How does an antibody grip a surface that is mostly polar, with only scattered hydrophobic footholds? That was the problem posed by this site on a DUF6626 family protein from Roseobacteraceae, where helices bearing charged and amide side chains flank a short loop.

The target sequence: MDNGILAEVRDGVHAAGLISSNAQFCQLWLGKSECYMRSLRFSGSQPSADALATCAARLAHTASELRAQGKHSSAADLDQLRVRTYQALDQRALDQLQRKGICV

The starting antibody Fv: VH: QVQLVQSGAEVKKPGASVKVSCKASGYTSDYYMFNWMRQAPGQGLEWMGWINSHKSNTTYADKFQGRVTFTLDTSISTAYMELSRLRSDDTAVYYCARSDLEDDEFRQYWGQGTLVTVSS VL: DVVMTQSPLSLPVTLGQPASISCRSSQSNLFAFGISDLHWYLQKPGQSPQLLIYLASNRASGVPDRFSGSGSGTDFTLKISRVEAEDVGVYYCMQQRLVLPTFGQGTKLEIK

Backbone model:
């Protein structure tokens, strides 16, 4: 079972009541088809850089909206997920550089 | 093939409490959400709140805050809604609806509804 | 809170004719990619509501292709290309912006 960063974010935003289904997460939070998470799990693939960047942007925007509503605990939870998502994005970029022989 | 079966109709007096059950059958997921709605006679749907399987986290609509409690008994796949200090305008059909997080499609299953009548 | 306003509230339609129901949000329901967390339900007489359209334009499983949803931002539309007798009931839009879902008032579709 995939326990990667996107599954962690999905579970976190579900716990906060921001989604009720995987289809919402894939389409509203990742900009991907509703099958995206299943496809990653089945193929063993890592999330694309654009999915990670989109997810991080969505977390930031939603945390800002939650703060405006006074929901500071939920906003802080999303900020923590955003940090984890950026860390995953950075690792994707480093992996790409290493694969192309641009290792330092 | 999830089915939701709700408890039977209830007649209550003002000031009492009611507890409605919603039992899921079929297969179960570890990650799911129940939404509770009600519908007064001849009126539209009104959202009351949700409870999910993540530590039984809840959100209640402001109108019901302080009067409603949602609980889950995961061992028997059953969600509960308890509404206290009943008033005559709480007379309605109460619905549960369940969505499973792991479904690739956006699916939502509804119970058959439970009529709660509050009369003096 | 987000207020969802439907029009018309009563919609008499001749069998086989198209029908269109409008739903307007008091706040923009746009998130990234032009996808809105907006859903349509049908409650047939004596039945529980059932999901017809999710995320503004996706048909739920088992829903005939004569049903379609469109719109983004604040304005959403449900269309039935040819109304059948089984389509009678009350149609609701519902938004799930943040943690506070709200329903429209409902549109009663009847065969005249």

The structures here were computed, and every effect on binding was judged from a model's assessment of the interface, with nothing measured. Binder residues carry HC or LC for the heavy or light chain, and residues without a prefix belong to the target. Numbering is sequential along each chain.

## Trial 1: HC M33G/D104Y and LC Q96S

In the starting design, HC M33 rested against G17, HC D104 formed a salt bridge with R38, and LC Q96 grazed S20 and Q24. With all three replaced, the design ranked far worse. The model could not place it reliably, leaving no new contacts to interpret. Lost packing and a lost charge pair were plausible causes, but neither was isolated.

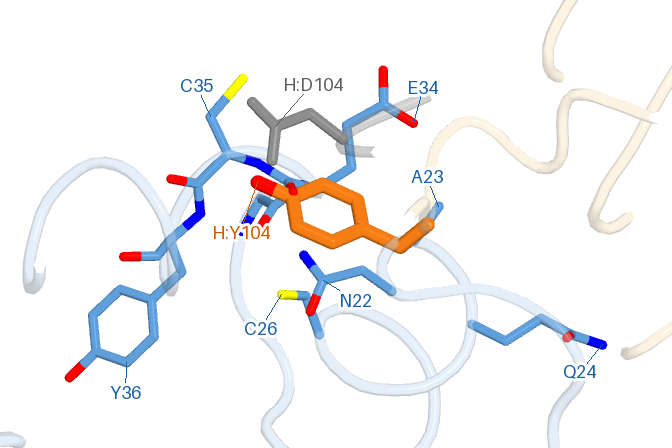
HC D104Y is overlaid on the earlier pose near target N22, Q24 and E34, with the old side chain gray, the new one orange and target residues blue. Throughout, dashed lines are the polar contacts of just the one model drawn; the text counts only contacts that most of the models share.

## Trial 2: HC F106L and LC F31Y/I35V

HC F106 lay against S21 and Q24, LC F31 against R58, and LC I35 against Q27 and L28. These conservative replacements were predicted to be neutral together and were not kept. The leucine retained Q24, the valine retained L28, and the tyrosine only brushed R58. A new backbone hydrogen bond between HC D103 and N22 may have offset the thinner packing.

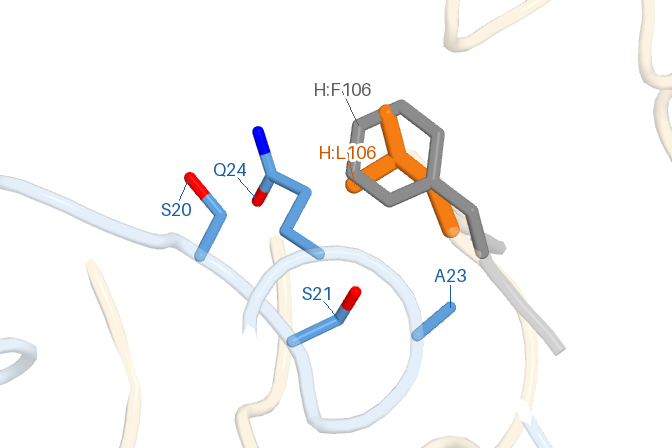
HC F106L is shown beside target S21 and Q24.

## Trial 3: HC D104Y and LC Q96H/L98Y

HC D104 paired with R38, LC Q96 skimmed S20 and Q24, and LC L98 leaned on E65. Predicted affinity was lower after their replacement. HC Y104 still touched R38 but could not complement its charge, LC H96 only grazed G17, and LC Y98 found no stable partner. Any of these changes could have contributed.

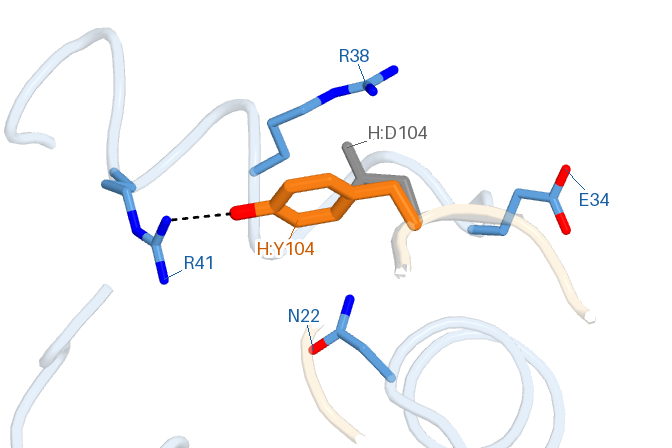
HC D104Y appears with target E34, R38 and R41.

## Trial 4: HC D100Y/D103E and LC D37L

Of these aspartates, HC D100 lightly touched S20 and S21, HC D103 brushed N22, and LC D37 hydrogen-bonded to Q24 while contacting L28. The combination was predicted to be strongly deleterious, and no trustworthy pose emerged. A leucine side chain cannot hydrogen-bond to Q24, which offered one possible explanation.

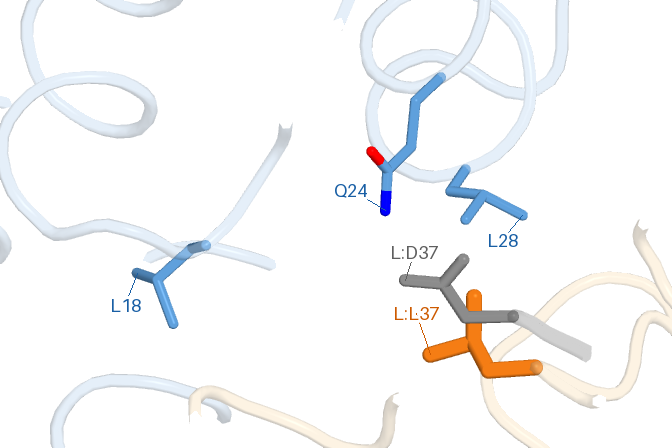
LC D37L is drawn with target L18, Q24 and L28.

## Trial 5: HC F106S and LC L55T/L98F

HC F106 covered S21 and Q24, LC L55 spanned Q24, Q27 and L28, and LC L98 met E65. This variant ranked worse than the start. LC T55 hydrogen-bonded to Q27 and LC F98 made a backbone hydrogen bond to Q69, but both shortened side chains let go of Q24. New hydrogen bonds must compete with water, and these perhaps failed to repay the lost packing.

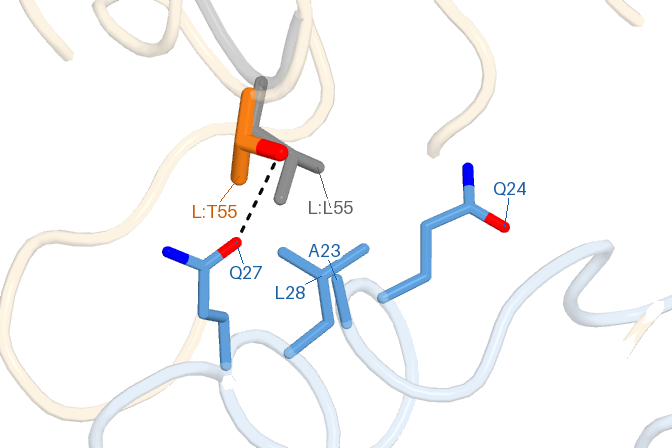
LC L55T is shown with target Q24, Q27 and L28.

## Trial 6: LC A32F/Q96H/L98W

LC A32 just reached R58, LC Q96 grazed S20 and Q24, and LC L98 contacted E65. Predicted affinity came out far lower. Yet LC F32 settled against A57 and R58, and LC W98 against H61, T62 and E65, while LC H96 brushed Q24. Although LC V99 lost L18, the contacts did not readily explain so large a drop.

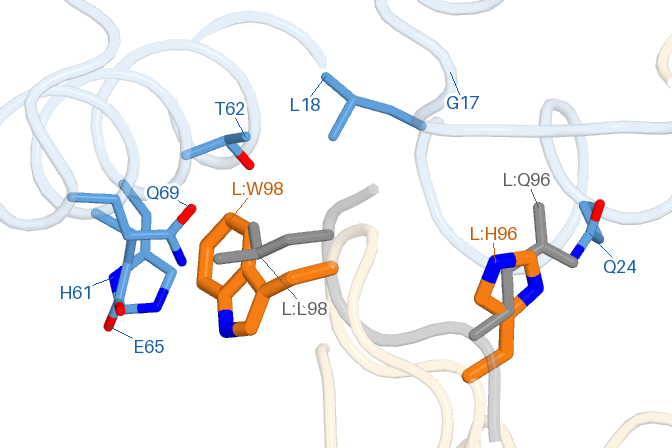
LC Q96H/L98W appears with target Q24, H61, T62 and E65.

## Trial 7: HC Y31K/F106M and LC R97Y

HC Y31 skimmed D11 and H14, HC F106 covered S21 and Q24, and LC R97 formed a salt bridge with E65. The variant ranked better and became the running best. HC K31 now lay against D11, HC M106 preserved the phenylalanine's contacts, and LC Y97 hydrogen-bonded to E65. A positive side chain beside acidic D11 may have helped, although no salt bridge was seen there.

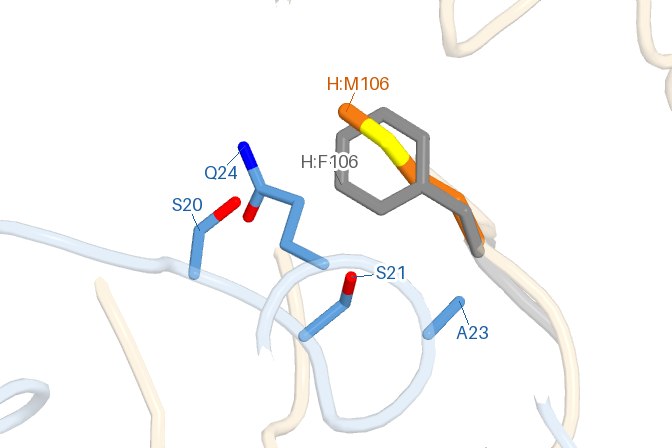
HC F106M is drawn beside target S21 and Q24.

## Trial 8: HC S53D and LC F31Y

In the new running best, HC S53 grazed H14, and LC F31 rested on R58 and H61. Replacing the pair was predicted to be beneficial, and both replacements were carried forward. The aspartate still only brushed H14, whereas the tyrosine lay against L28 and R58. That shift might have helped, but LC F31Y had also been in the neutral trial 2, so the aspartate or the surroundings probably mattered too.

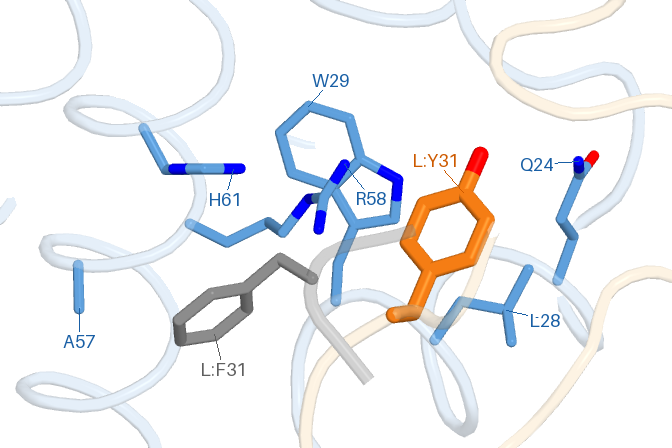
LC F31Y is shown among target L28, R58 and H61.

## Trial 9: HC E105D and LC Y31G/D37L

HC E105 sat near the similarly charged E34, LC Y31 contacted L28 and R58, and LC D37 engaged Q24 and L28. The result ranked far worse than the running best. HC D105 made only glancing contacts, LC G31 made no steady ones, and LC L37 kept L28 without the hydrogen bond to Q24. Losing the ring, that bond or both was the likely cost.

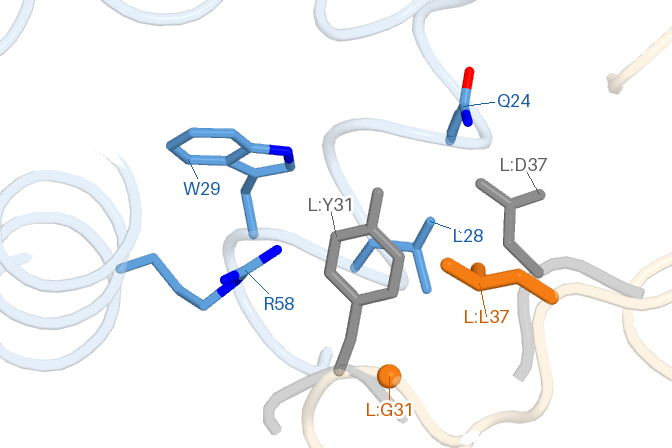
LC Y31G/D37L appears with target Q24, L28 and R58.

## Trial 10: HC E105P and LC F33N/P101Y

HC E105 still faced E34, LC F33 lay across L30, G31 and T54, and LC P101 had no consistent partner. Predicted affinity was higher with the replacements, making this the running best. The new residues, in that order, merely grazed E34, G31 and S20. Elsewhere, HC D53 and the HC Y32 backbone gained hydrogen bonds to H14. Relief of charge repulsion and a small reseating of the heavy chain were both reasonable explanations.

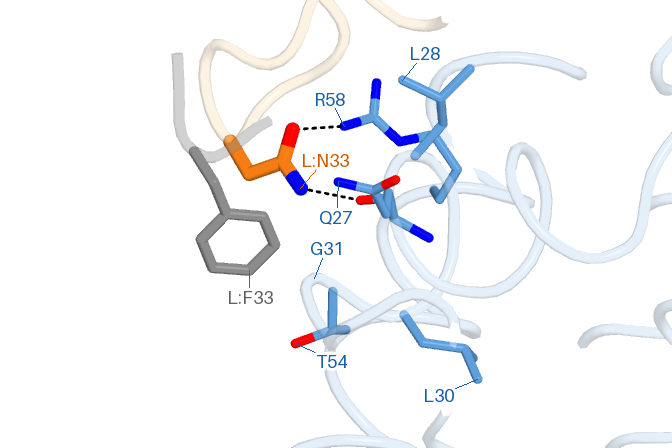
LC F33N is drawn with target L30, G31 and T54.

## Trial 11: HC M33V and LC Y97F

HC M33 contacted G17 and S20, while LC Y97 by now only skimmed E65 and Q69. The variant ranked about the same and was set aside. The valine kept S20 and the phenylalanine stayed peripheral, suggesting that neither the methionine's length nor the tyrosine's hydroxyl was essential.

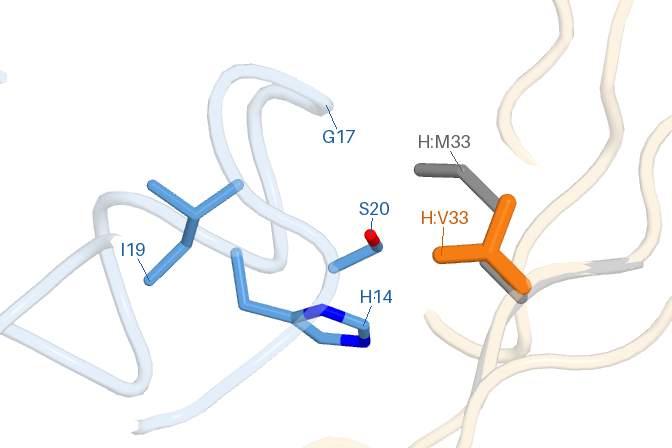
HC M33V is shown near target G17 and S20.

## Trial 12: HC L101I and LC I35T

HC L101 nestled among R10, H14, I19 and S21, with a backbone hydrogen bond to N22, and LC I35 touched Q27 and L28. Predicted affinity was essentially unchanged, so the running best stood. HC I101 retained those contacts and added S20, while LC T35 disengaged. Either both replacements were mild or their effects cancelled.

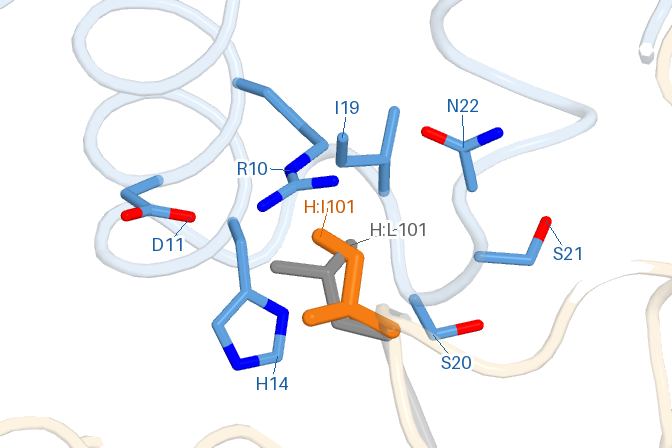
HC L101I appears among target R10, H14, I19 and S21.

## Trial 13: HC M106F and LC N33F/Y97R

HC M106 touched S21 and made a backbone hydrogen bond to E34, LC N33 brushed G31, and LC Y97 grazed E65 and Q69. Restoring the starting residues was predicted to be neutral and was not adopted. HC F106 kept the same contacts, LC F33 rested on G31, and LC R97 regained its salt bridge to E65. The earlier gains may therefore have owed more to the accompanying replacements.

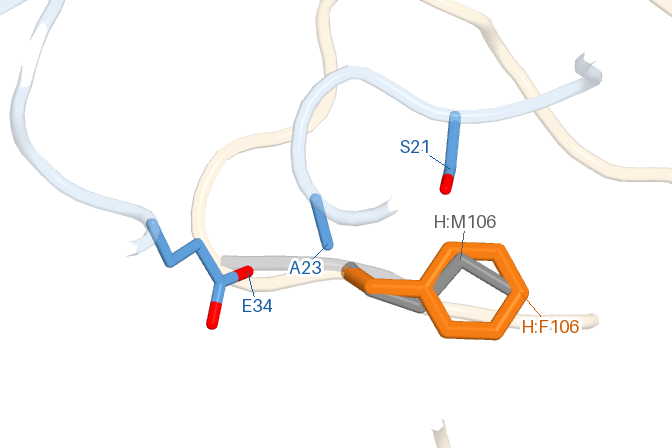
HC M106F is drawn with target S21, A23 and E34.

## Trial 14: HC L101Y and LC L55G

HC L101 sat among R10, H14, I19 and S21, while LC L55 covered A23, Q24, Q27 and L28. This pair of replacements ranked worse. The tyrosine kept the leucine's contacts and added hydrogen bonds to R10 and D11, but the glycine scarcely reached L28. HC K31 also lost D11, and HC E102 lost its salt bridge to R10. Either stripping the light-chain packing or displacing those neighbours could have been responsible.

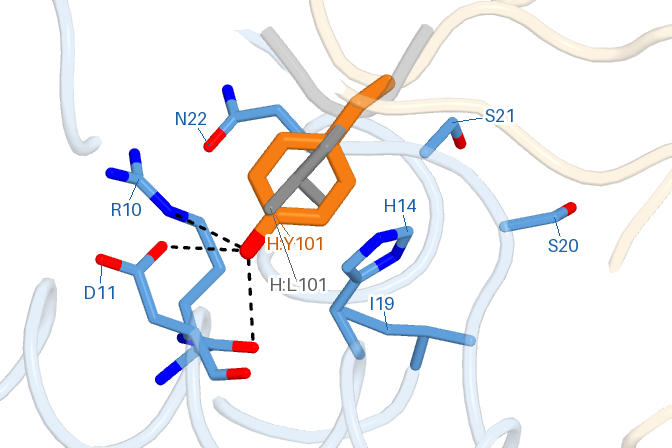
HC L101Y is shown with target R10, D11, H14 and N22.

## Trial 15: HC M33E and LC V99T/Y101F

HC M33 met G17 and S20, LC V99 met G17 and L18, and LC Y101 brushed S20. The variant ranked level with the running best and was not retained. The glutamate kept S20, the threonine kept the valine's contacts, and the phenylalanine had no steady partner. This patch apparently tolerated polar side chains of similar size.

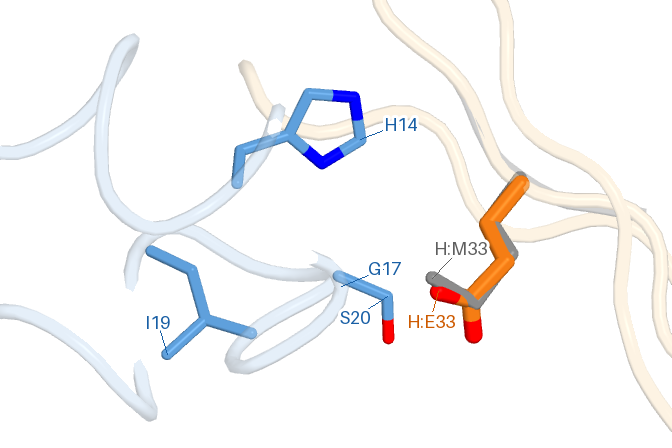
HC M33E appears near target H14, G17 and S20.

## What the predictions favored

The overall best came from trial 10 and ranked far better than the start. It carried HC Y31K/S53D/E105P/F106M and LC F31Y/F33N/R97Y/P101Y, and its interface was predicted with confidence.

Its sequence: VH: QVQLVQSGAEVKKPGASVKVSCKASGYTSDKYMFNWMRQAPGQGLEWMGWINDHKSNTTYADKFQGRVTFTLDTSISTAYMELSRLRSDDTAVYYCARSDLEDDPMRQYWGQGTLVTVSS VL: DVVMTQSPLSLPVTLGQPASISCRSSQSNLYANGISDLHWYLQKPGQSPQLLIYLASNRASGVPDRFSGSGSGTDFTLKISRVEAEDVGVYYCMQQYLVLYTFGQGTKLEIK

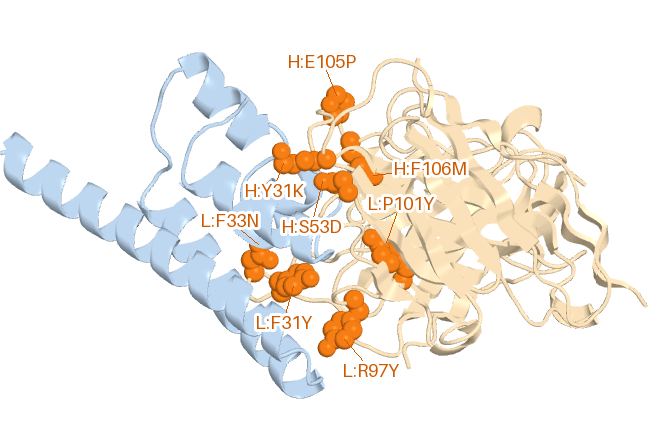
The whole final complex is shown with the target pale blue, the binder pale orange and side chains that differ from the start as orange spheres.

Because replacements always came in groups, preferences at single positions remained inferences. On the heavy chain, the predictions favored a branched aliphatic residue at HC 101 against H14 and the target loop, with HC N52 and HC N57 hydrogen-bonding to the nearby target backbone. Around that core they favored complementary polar groups: lysine at HC 31 by D11, aspartate at HC 53 by H14, acids at HC 102 and HC 104 for R10 and R38, and no negative charge at HC 105 beside E34.

On the light chain, they favored an aromatic ring at LC 31 against L28 and R58, hydrogen-bonding side chains at LC D37 and LC Q96 for Q24, and leucine at LC 55 across the helix from A23 to L28. HC 33, LC 33, LC 35 and LC 97 were more forgiving, and HC 106 accepted several sizeable hydrophobic residues. The changes to avoid, each seen only in designs of lower predicted affinity, were replacing HC D104, LC D37 or LC Q96, shrinking LC L55, removing the ring at LC 31, and putting an aromatic residue at LC 98.